# Shaping a minibinder against a putative pre-16S rRNA nuclease

The target is a putative pre-16S rRNA nuclease from Cyanobacteriota, or possibly one domain of it.

Target sequence: MERISVLALDVGTKRIGVAGCDGLGLFATGLTTIKRTSFVRDIEQLQHLVKERQATQLLVGLPYTTTGELSKQARQIQKFAQKVGAALQLPVEYIDERLTSVEAEERMIAQNLSPSRQKATVDRIAAAIILQQWLDERRRSLERAKADI

The binder is a helical protein of 69 residues.

Starting binder sequence: PSLEELRAHFIELVRKEGPKADEPLDQELWLMNLKRQLQKLAYIIGEENAERLYEELEAIFREVVAAAQ

In silico complex, binder last:
């Protein structure tokens, strides 16, 4: 079985939530939250994670509007992610994150925690949810392909 | 994958990644997600085995986290 390593990013204006996965692509976990300062500093931190995790792909969430259109924020995230992918020399895939921030907040509320007071934690959870959704879809696709063979 | 292959994989994962979850909130969310993912694997290993595996992994996780502090 080919091993995988994906880093998922939940890009905000002030912070980047980062998540990674296990080598079999079964389990996503929050790794860290990067406080954004400058592009060069942000890339240095991301490059360290890429090397440590031996990541081969980036996954970036895009916040669509409630009508399913790309928001101004989503377009800014795409522009940032393209620069990041070029700088890290990694392909970037995008995933719809309209519901992931809501789910992250719901998980924190279920644990009697305030999402507004622990924003870095929300970012890491959102990144992990994004990655876990992607992993689950990947696994289902592989199972369908195996059944067809 | 077999129950034993998944068990070995997840034990290694817990021992490697567990110490990195140093915030109490991250620890509980890590375990919640672990439970969810094992429940999704119940179609392979059975619901009883998934539940027992979660209990084993939770115990190892809490031991590893405590040792790291």
């Amino acid at each position: 079985m080919e091993r995988i390593s994906v880093l998922a990013l939940d890009v905000g204006t002030k912070r980047i939530g980062v998540a990674g996965c296990d080598g079999l692509g079964l389990f996503a976990t929050g790794l860290t939250t990067i406080k954004r300062t400058s592009f060069v500093r942000d890339i240095e931190q991301l490059q360290h994670l890429v090397k440590e995790r031996q990541a081969t792909q980036l996954l970036v969430g895009l916040p669509y509007t409630t009508t399913g259109e790309l928001s101004k924020q989503a377009r800014q995230i795409q522009k940032f992610a393209q620069k990041v992918g070029a700088a890290l020399q990694l392909p970037v895939e995008y995933i719809d994150e309209r519901l992931t921030s809501v789910e992250a907040e719901e998980r924190m509320i279920a644990q009697n925690l305030s999402p507004s007071r622990q924003k870095a934690t929300v970012d890491r959870i959102a990144a992990a949810i994004i990655l876990q959704q992607w992993l689950d879809e990947r696994r289902r696709s592989l199972e369908r392909a195996k059944a067809d063979i | 994958p077999s129950l034993e292959e998944l068990r070995a994989h997840f034990i290694e994962l817990v021992r490697k990644e567990g110490p990195k979850a140093d915030e109490p909130l991250d620890q509980e969310l890590w375990l919640m997600n672990l439970k969810r993912q094992l429940q999704k694997l119940a179609y392979i290993i059975g619901e009883e085995n998934a539940e027992r595996l979660y209990e084993e992994l939770e115990a190892i996780f809490r031991e590893v986290v405590a040792a790291a502090q």

The target's site combines a loop carrying D22, L24 and L26, a strand running from F27 to L31, and helices that present nonpolar I125 and I129 among charged residues such as R53, R107, R124 and D136. The binder meets it mainly with its first two helices. All structures and outcomes here come from a structural model, so the effects are plausible predictions that no measurement has confirmed.

## 1. E17->D + L34->Y

What follows from a shorter acid in helix 1 and an aromatic ring in helix 2? The variant is predicted to bind worse than the starting design, which remains the running best. Originally, binder E17 forms a salt bridge with target R53, and binder L34 rests against target F27. Aspartate has less reach and tyrosine needs more room, but the model cannot place this variant reliably, so neither can be singled out.

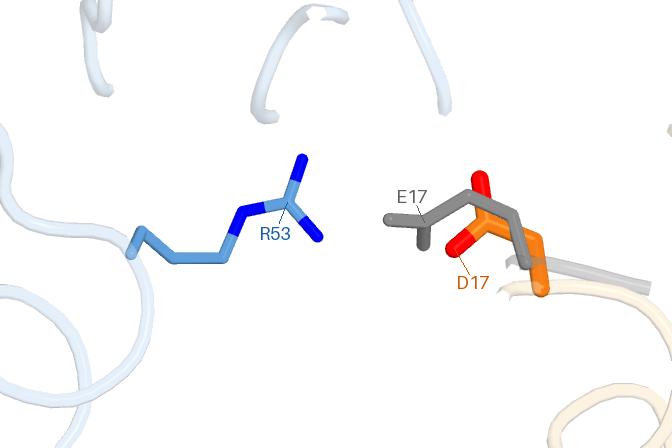
E17->D near target R53, with the old side chain in gray, the new one in orange and target residues in blue. Dashes in these pictures mark polar contacts in a single prediction; the text follows the consensus of the predictions, so the two can differ.

## 2. M32->R + Q37->S

How does helix 2 fare with an added positive charge and a smaller polar residue? The calculation disfavors the pair. In the running best, binder M32 lies against target Q111, while binder Q37 touches target F27 and hydrogen-bonds to Q132. The variant's binding arrangement is uncertain. Serine may be too short to replace glutamine, and arginine may be unwelcome near target R107.

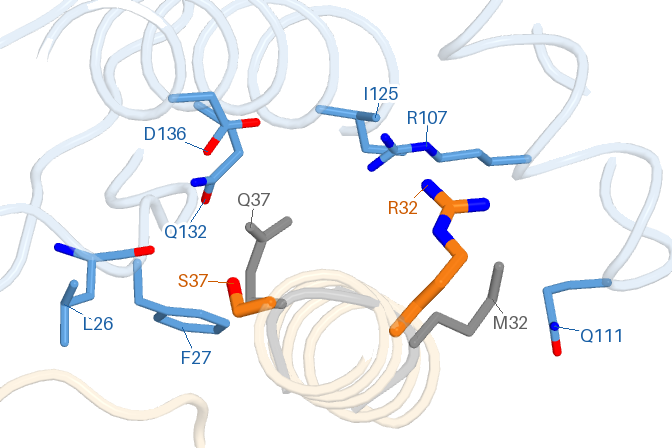
Q37->S + M32->R laid onto the earlier design's pose, with target residues including F27, R107, Q111 and Q132.

## 3. L6->V + E28->I

What about a branched nonpolar residue in each of the first two helices? Predicted affinity is lower, and no dependable arrangement of the complex emerges. Binder L6 only grazes target L26, as binder E28 does target Q111, so these contacts explain little. Valine and isoleucine both branch at the beta carbon, which may suit the helices less well.

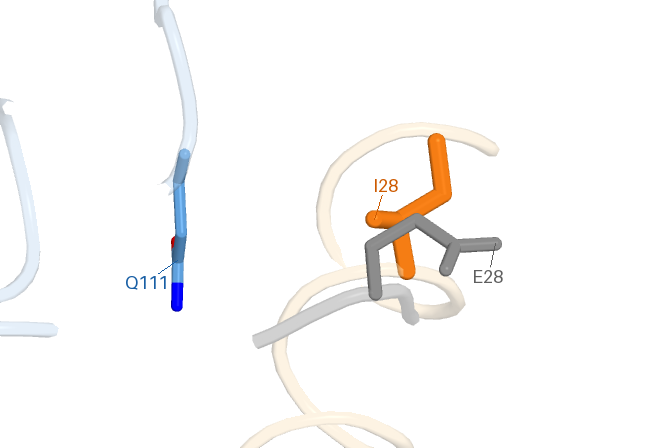
E28->I beside target Q111.

## 4. E17->D + N33->D

What happens with aspartate at both positions? The ranking is essentially unchanged, and neither substitution is kept. Binder D17 preserves the salt bridge to target R53, suggesting that the tyrosine was the likelier problem in variant 1. Binder D33 stays against target F27 and trades asparagine's hydrogen bond to the backbone of target A28 for a salt bridge with R107.

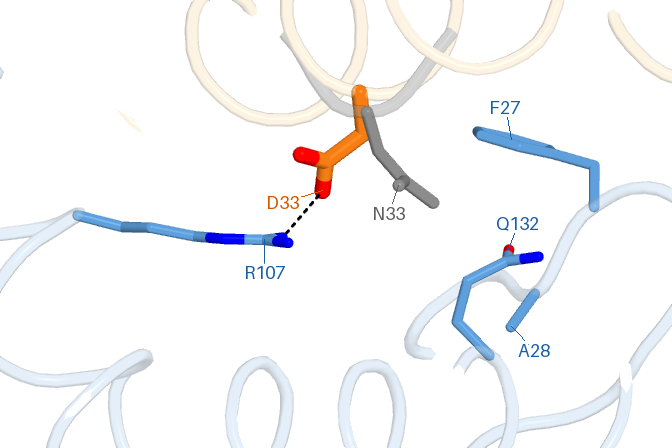
N33->D with target F27, A28, R107 and Q132.

## 5. E17->S + N33->L

And if the same positions take serine and leucine? This variant ranks lower, and the model settles on no clear binding mode. Serine cannot form binder E17's salt bridge with target R53, and leucine cannot supply binder N33's hydrogen bond to the backbone of target A28. Either loss could be responsible.

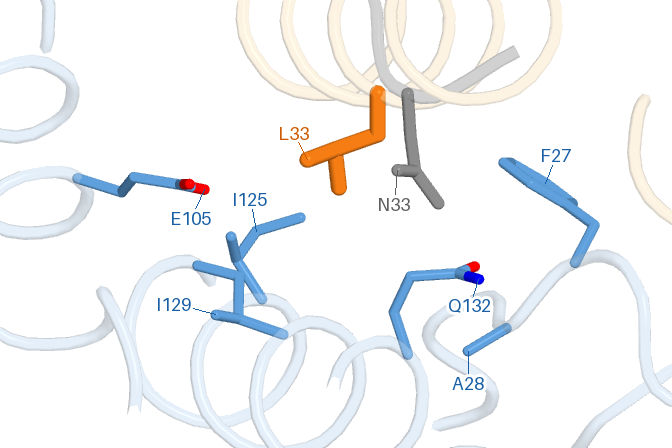
N33->L among target residues including F27, A28, I125 and Q132.

## 6. F10->Q

What does a polar amide do in place of a ring in helix 1? It is predicted to impair binding. Binder F10 leans on target L26, whereas the glutamine variant cannot be positioned with confidence. Because this substitution comes alone, it suggests that nonpolar bulk matters here, either at the interface or within the binder's fold.

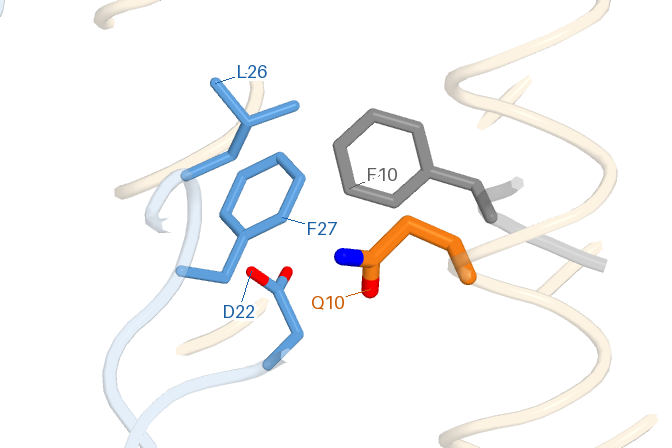
F10->Q with target D22, L26 and F27.

## 7. K20->H

How does histidine compare with lysine farther along helix 1? Predicted affinity is far higher, and this variant becomes the running best. Binder K20 holds a positive charge close to target R53. The mostly neutral H20 instead settles against target T29 and L31, so the gain probably combines relieved repulsion with new packing.

Other contacts shift too. Binder D22 gains a salt bridge with target R124. Binder N33 leaves the backbone of target A28 and engages Q132, while binder Q37 moves its hydrogen bond from target Q132 to R139.

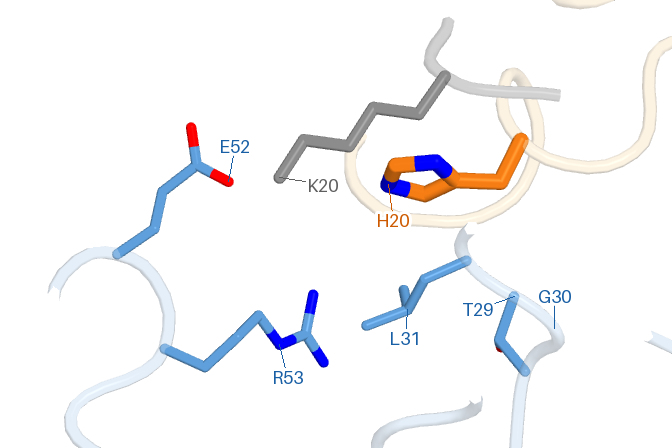
K20->H with target T29, G30, L31, E52 and R53.

## 8. N33->Q

What does one extra methylene do at binder position 33? The variant is predicted to bind far worse. In the running best, binder N33 touches target F27 and Q132 and hydrogen-bonds to the latter. Glutamine retains only the F27 contact. The amide is the same, so the longer chain presumably puts it in the wrong place.

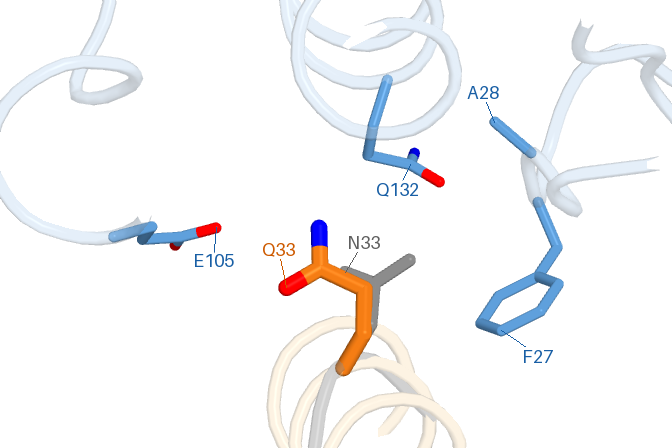
N33->Q with target F27, A28, E105 and Q132.

## 9. E28->Q

What if binder position 28 loses its charge? The calculation sees little difference, and the running best stands. Binder E28 merely brushes target Q111, and glutamine makes no consistent contact, so this charge appears to contribute little.

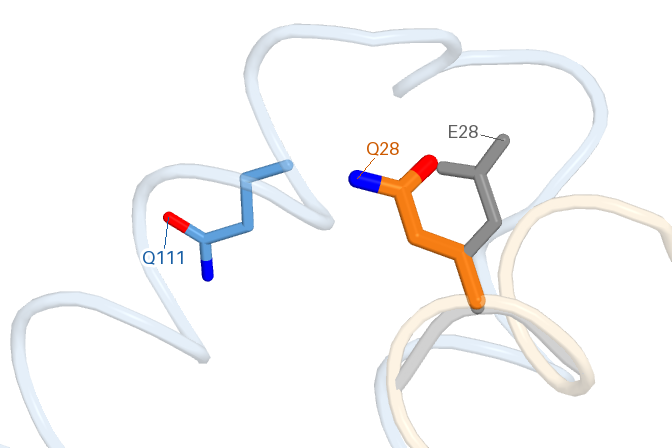
E28->Q near target Q111.

## 10. L29->H + L41->Y

How do two polar rings fare in place of leucines in helix 2? The pair is favored by the calculation, and both substitutions enter the running best. Binder L29 contacts target R107 and I125, whereas H29 lies across I125 and I129. Binder Y41 reaches lightly toward target L26 and R139, where leucine had no lasting contact. Meanwhile, binder F10 loses touch with target L26, and binder Y43 loses a hydrogen bond to target E143. A better fit on the isoleucines is a plausible cause, but the two substitutions cannot be separated.

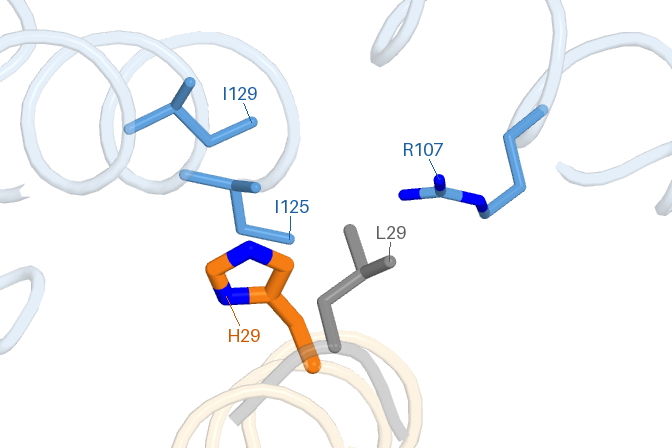
L29->H with target R107, I125 and I129.

## 11. E23->P + H29->F

What comes of proline in the binder's loop and phenylalanine at position 29? The variant ranks far lower. Binder F29 keeps histidine's contacts with target I125 and I129, but P23 gives up glutamate's salt bridge to target R117 and only skims the surface. Binder L13 also loses contact with target D22, and binder H20 and W30 lose packing against target T29. The missing charge and stiffer loop are natural suspects, although phenylalanine may contribute.

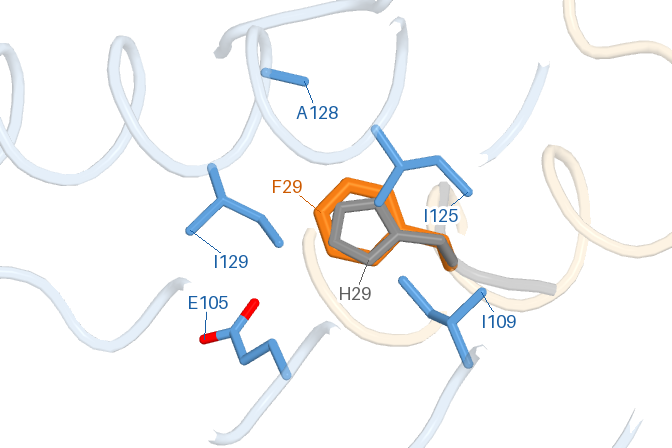
H29->F among target residues including I125, A128 and I129.

## 12. E28->S + Q37->H

What about serine and histidine at these helix 2 positions? Together they are predicted to impair binding sharply. Binder position 28 has no persistent contact before or after. Binder H37 touches target F27 and Q132, as glutamine does, and even adds a hydrogen bond to Q132. Binder E23 loses packing against target R117, but the contacts do not account for so large a drop.

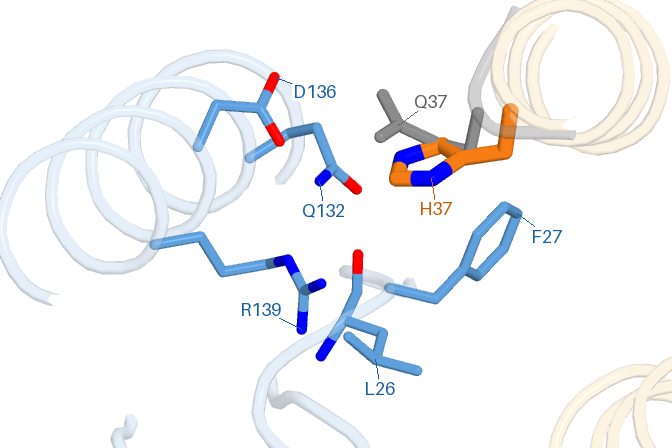
Q37->H with target L26, F27, Q132, D136 and R139.

## 13. N33->T

How does a shorter polar residue do at binder position 33? Predicted affinity is much lower. Like glutamine, threonine keeps target F27 but loses both packing and hydrogen bonding to Q132. Binder L13, H20 and E23 also shed contacts. Since aspartate was tolerated in an earlier background, this position seems to need the length and flat polar tip that asparagine and aspartate share.

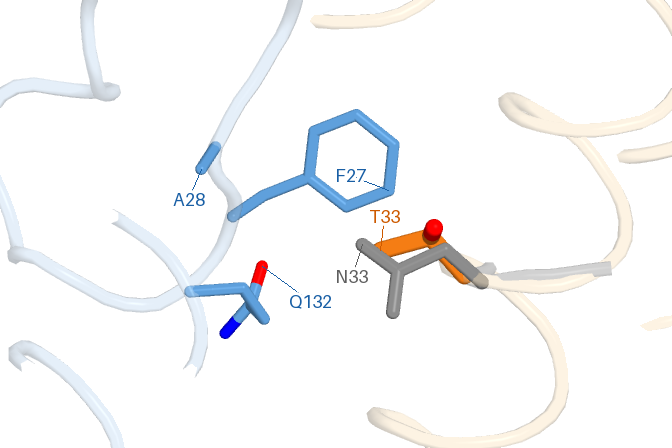
N33->T with target F27, A28 and Q132.

## 14. E17->D + D22->T

What happens when aspartate at binder position 17 accompanies threonine in the loop? The variant is predicted to bind better and becomes the running best. Binder D17 retains glutamate's contact with target T29 and salt bridge with R53. Binder D22 has by now no regular partner, and T22 just reaches target R124. Binder F10 gains contact with target F27, while binder H20 loses packing on target T29 and binder E23 on R117. A small repositioning may underlie the gain, but neither substitution can claim it alone.

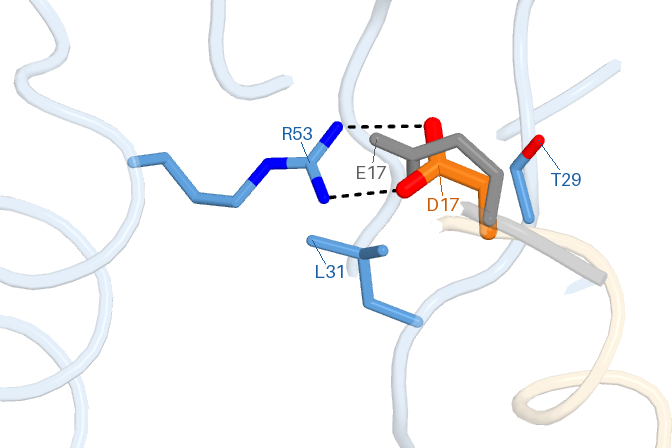
E17->D with target T29, L31 and R53.

## 15. M32->Y

What does a ring do in place of methionine in helix 2? Predicted affinity hardly moves, and the substitution is not kept. Binder M32 now rests on target R107, while tyrosine finds no stable partner, suggesting that this contact is dispensable.

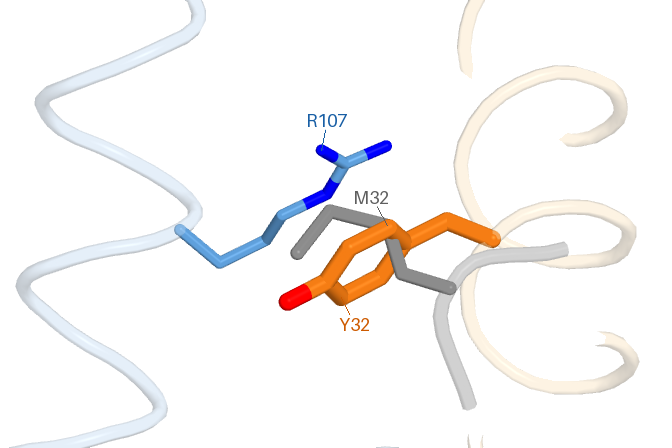
M32->Y near target R107.

## 16. A67->E

What does a negative charge do in helix 3? The variant ranks about level with the running best, which stays in place. Neither alanine nor glutamate at binder position 67 consistently touches the target, in keeping with the outcome.

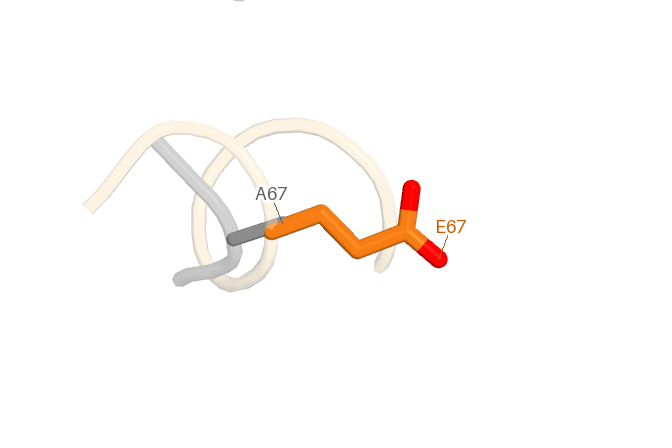
A67->E, with no target residue close enough to be drawn.

## What this target wants from a binder

The overall best is variant 14, carrying E17->D + K20->H + D22->T + L29->H + L41->Y. It ranks far higher than the start, and its interface is modelled with confidence.

Final binder sequence: PSLEELRAHFIELVRKDGPHATEPLDQEHWLMNLKRQLQKYAYIIGEENAERLYEELEAIFREVVAAAQ

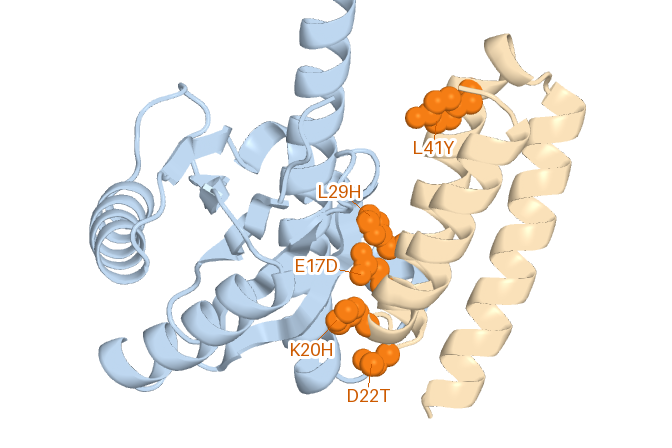
The final complex, with the target in pale blue, the binder in pale orange and side chains that differ from the start as orange spheres.

The predictions favor a largely nonpolar cradle for target F27, built from binder F10, L13, W30 and L34. Binder N33 and Q37 complete it while hydrogen-bonding to target Q132 and R139, respectively. Binder L25 and H29 cover target I125, with H29 extending to I129, and binder H9 holds the target's loop at D22 and L24.

Around this center, the favored design matches charges. Binder D17, E23 and D26 pair with target R53, R117 and R124, while binder R36 and K40 pair with target E103 and D136. At binder position 20, histidine against target L31 gives the clearest predicted gain from a single substitution.

The calculations argue against lysine at binder position 20, glutamine at 10, and glutamine or threonine at 33. Replacing binder E23, L34 or Q37 also looks risky, though that evidence comes only from paired substitutions. Binder positions 28, 32 and 67 each accept at least one replacement with little predicted effect.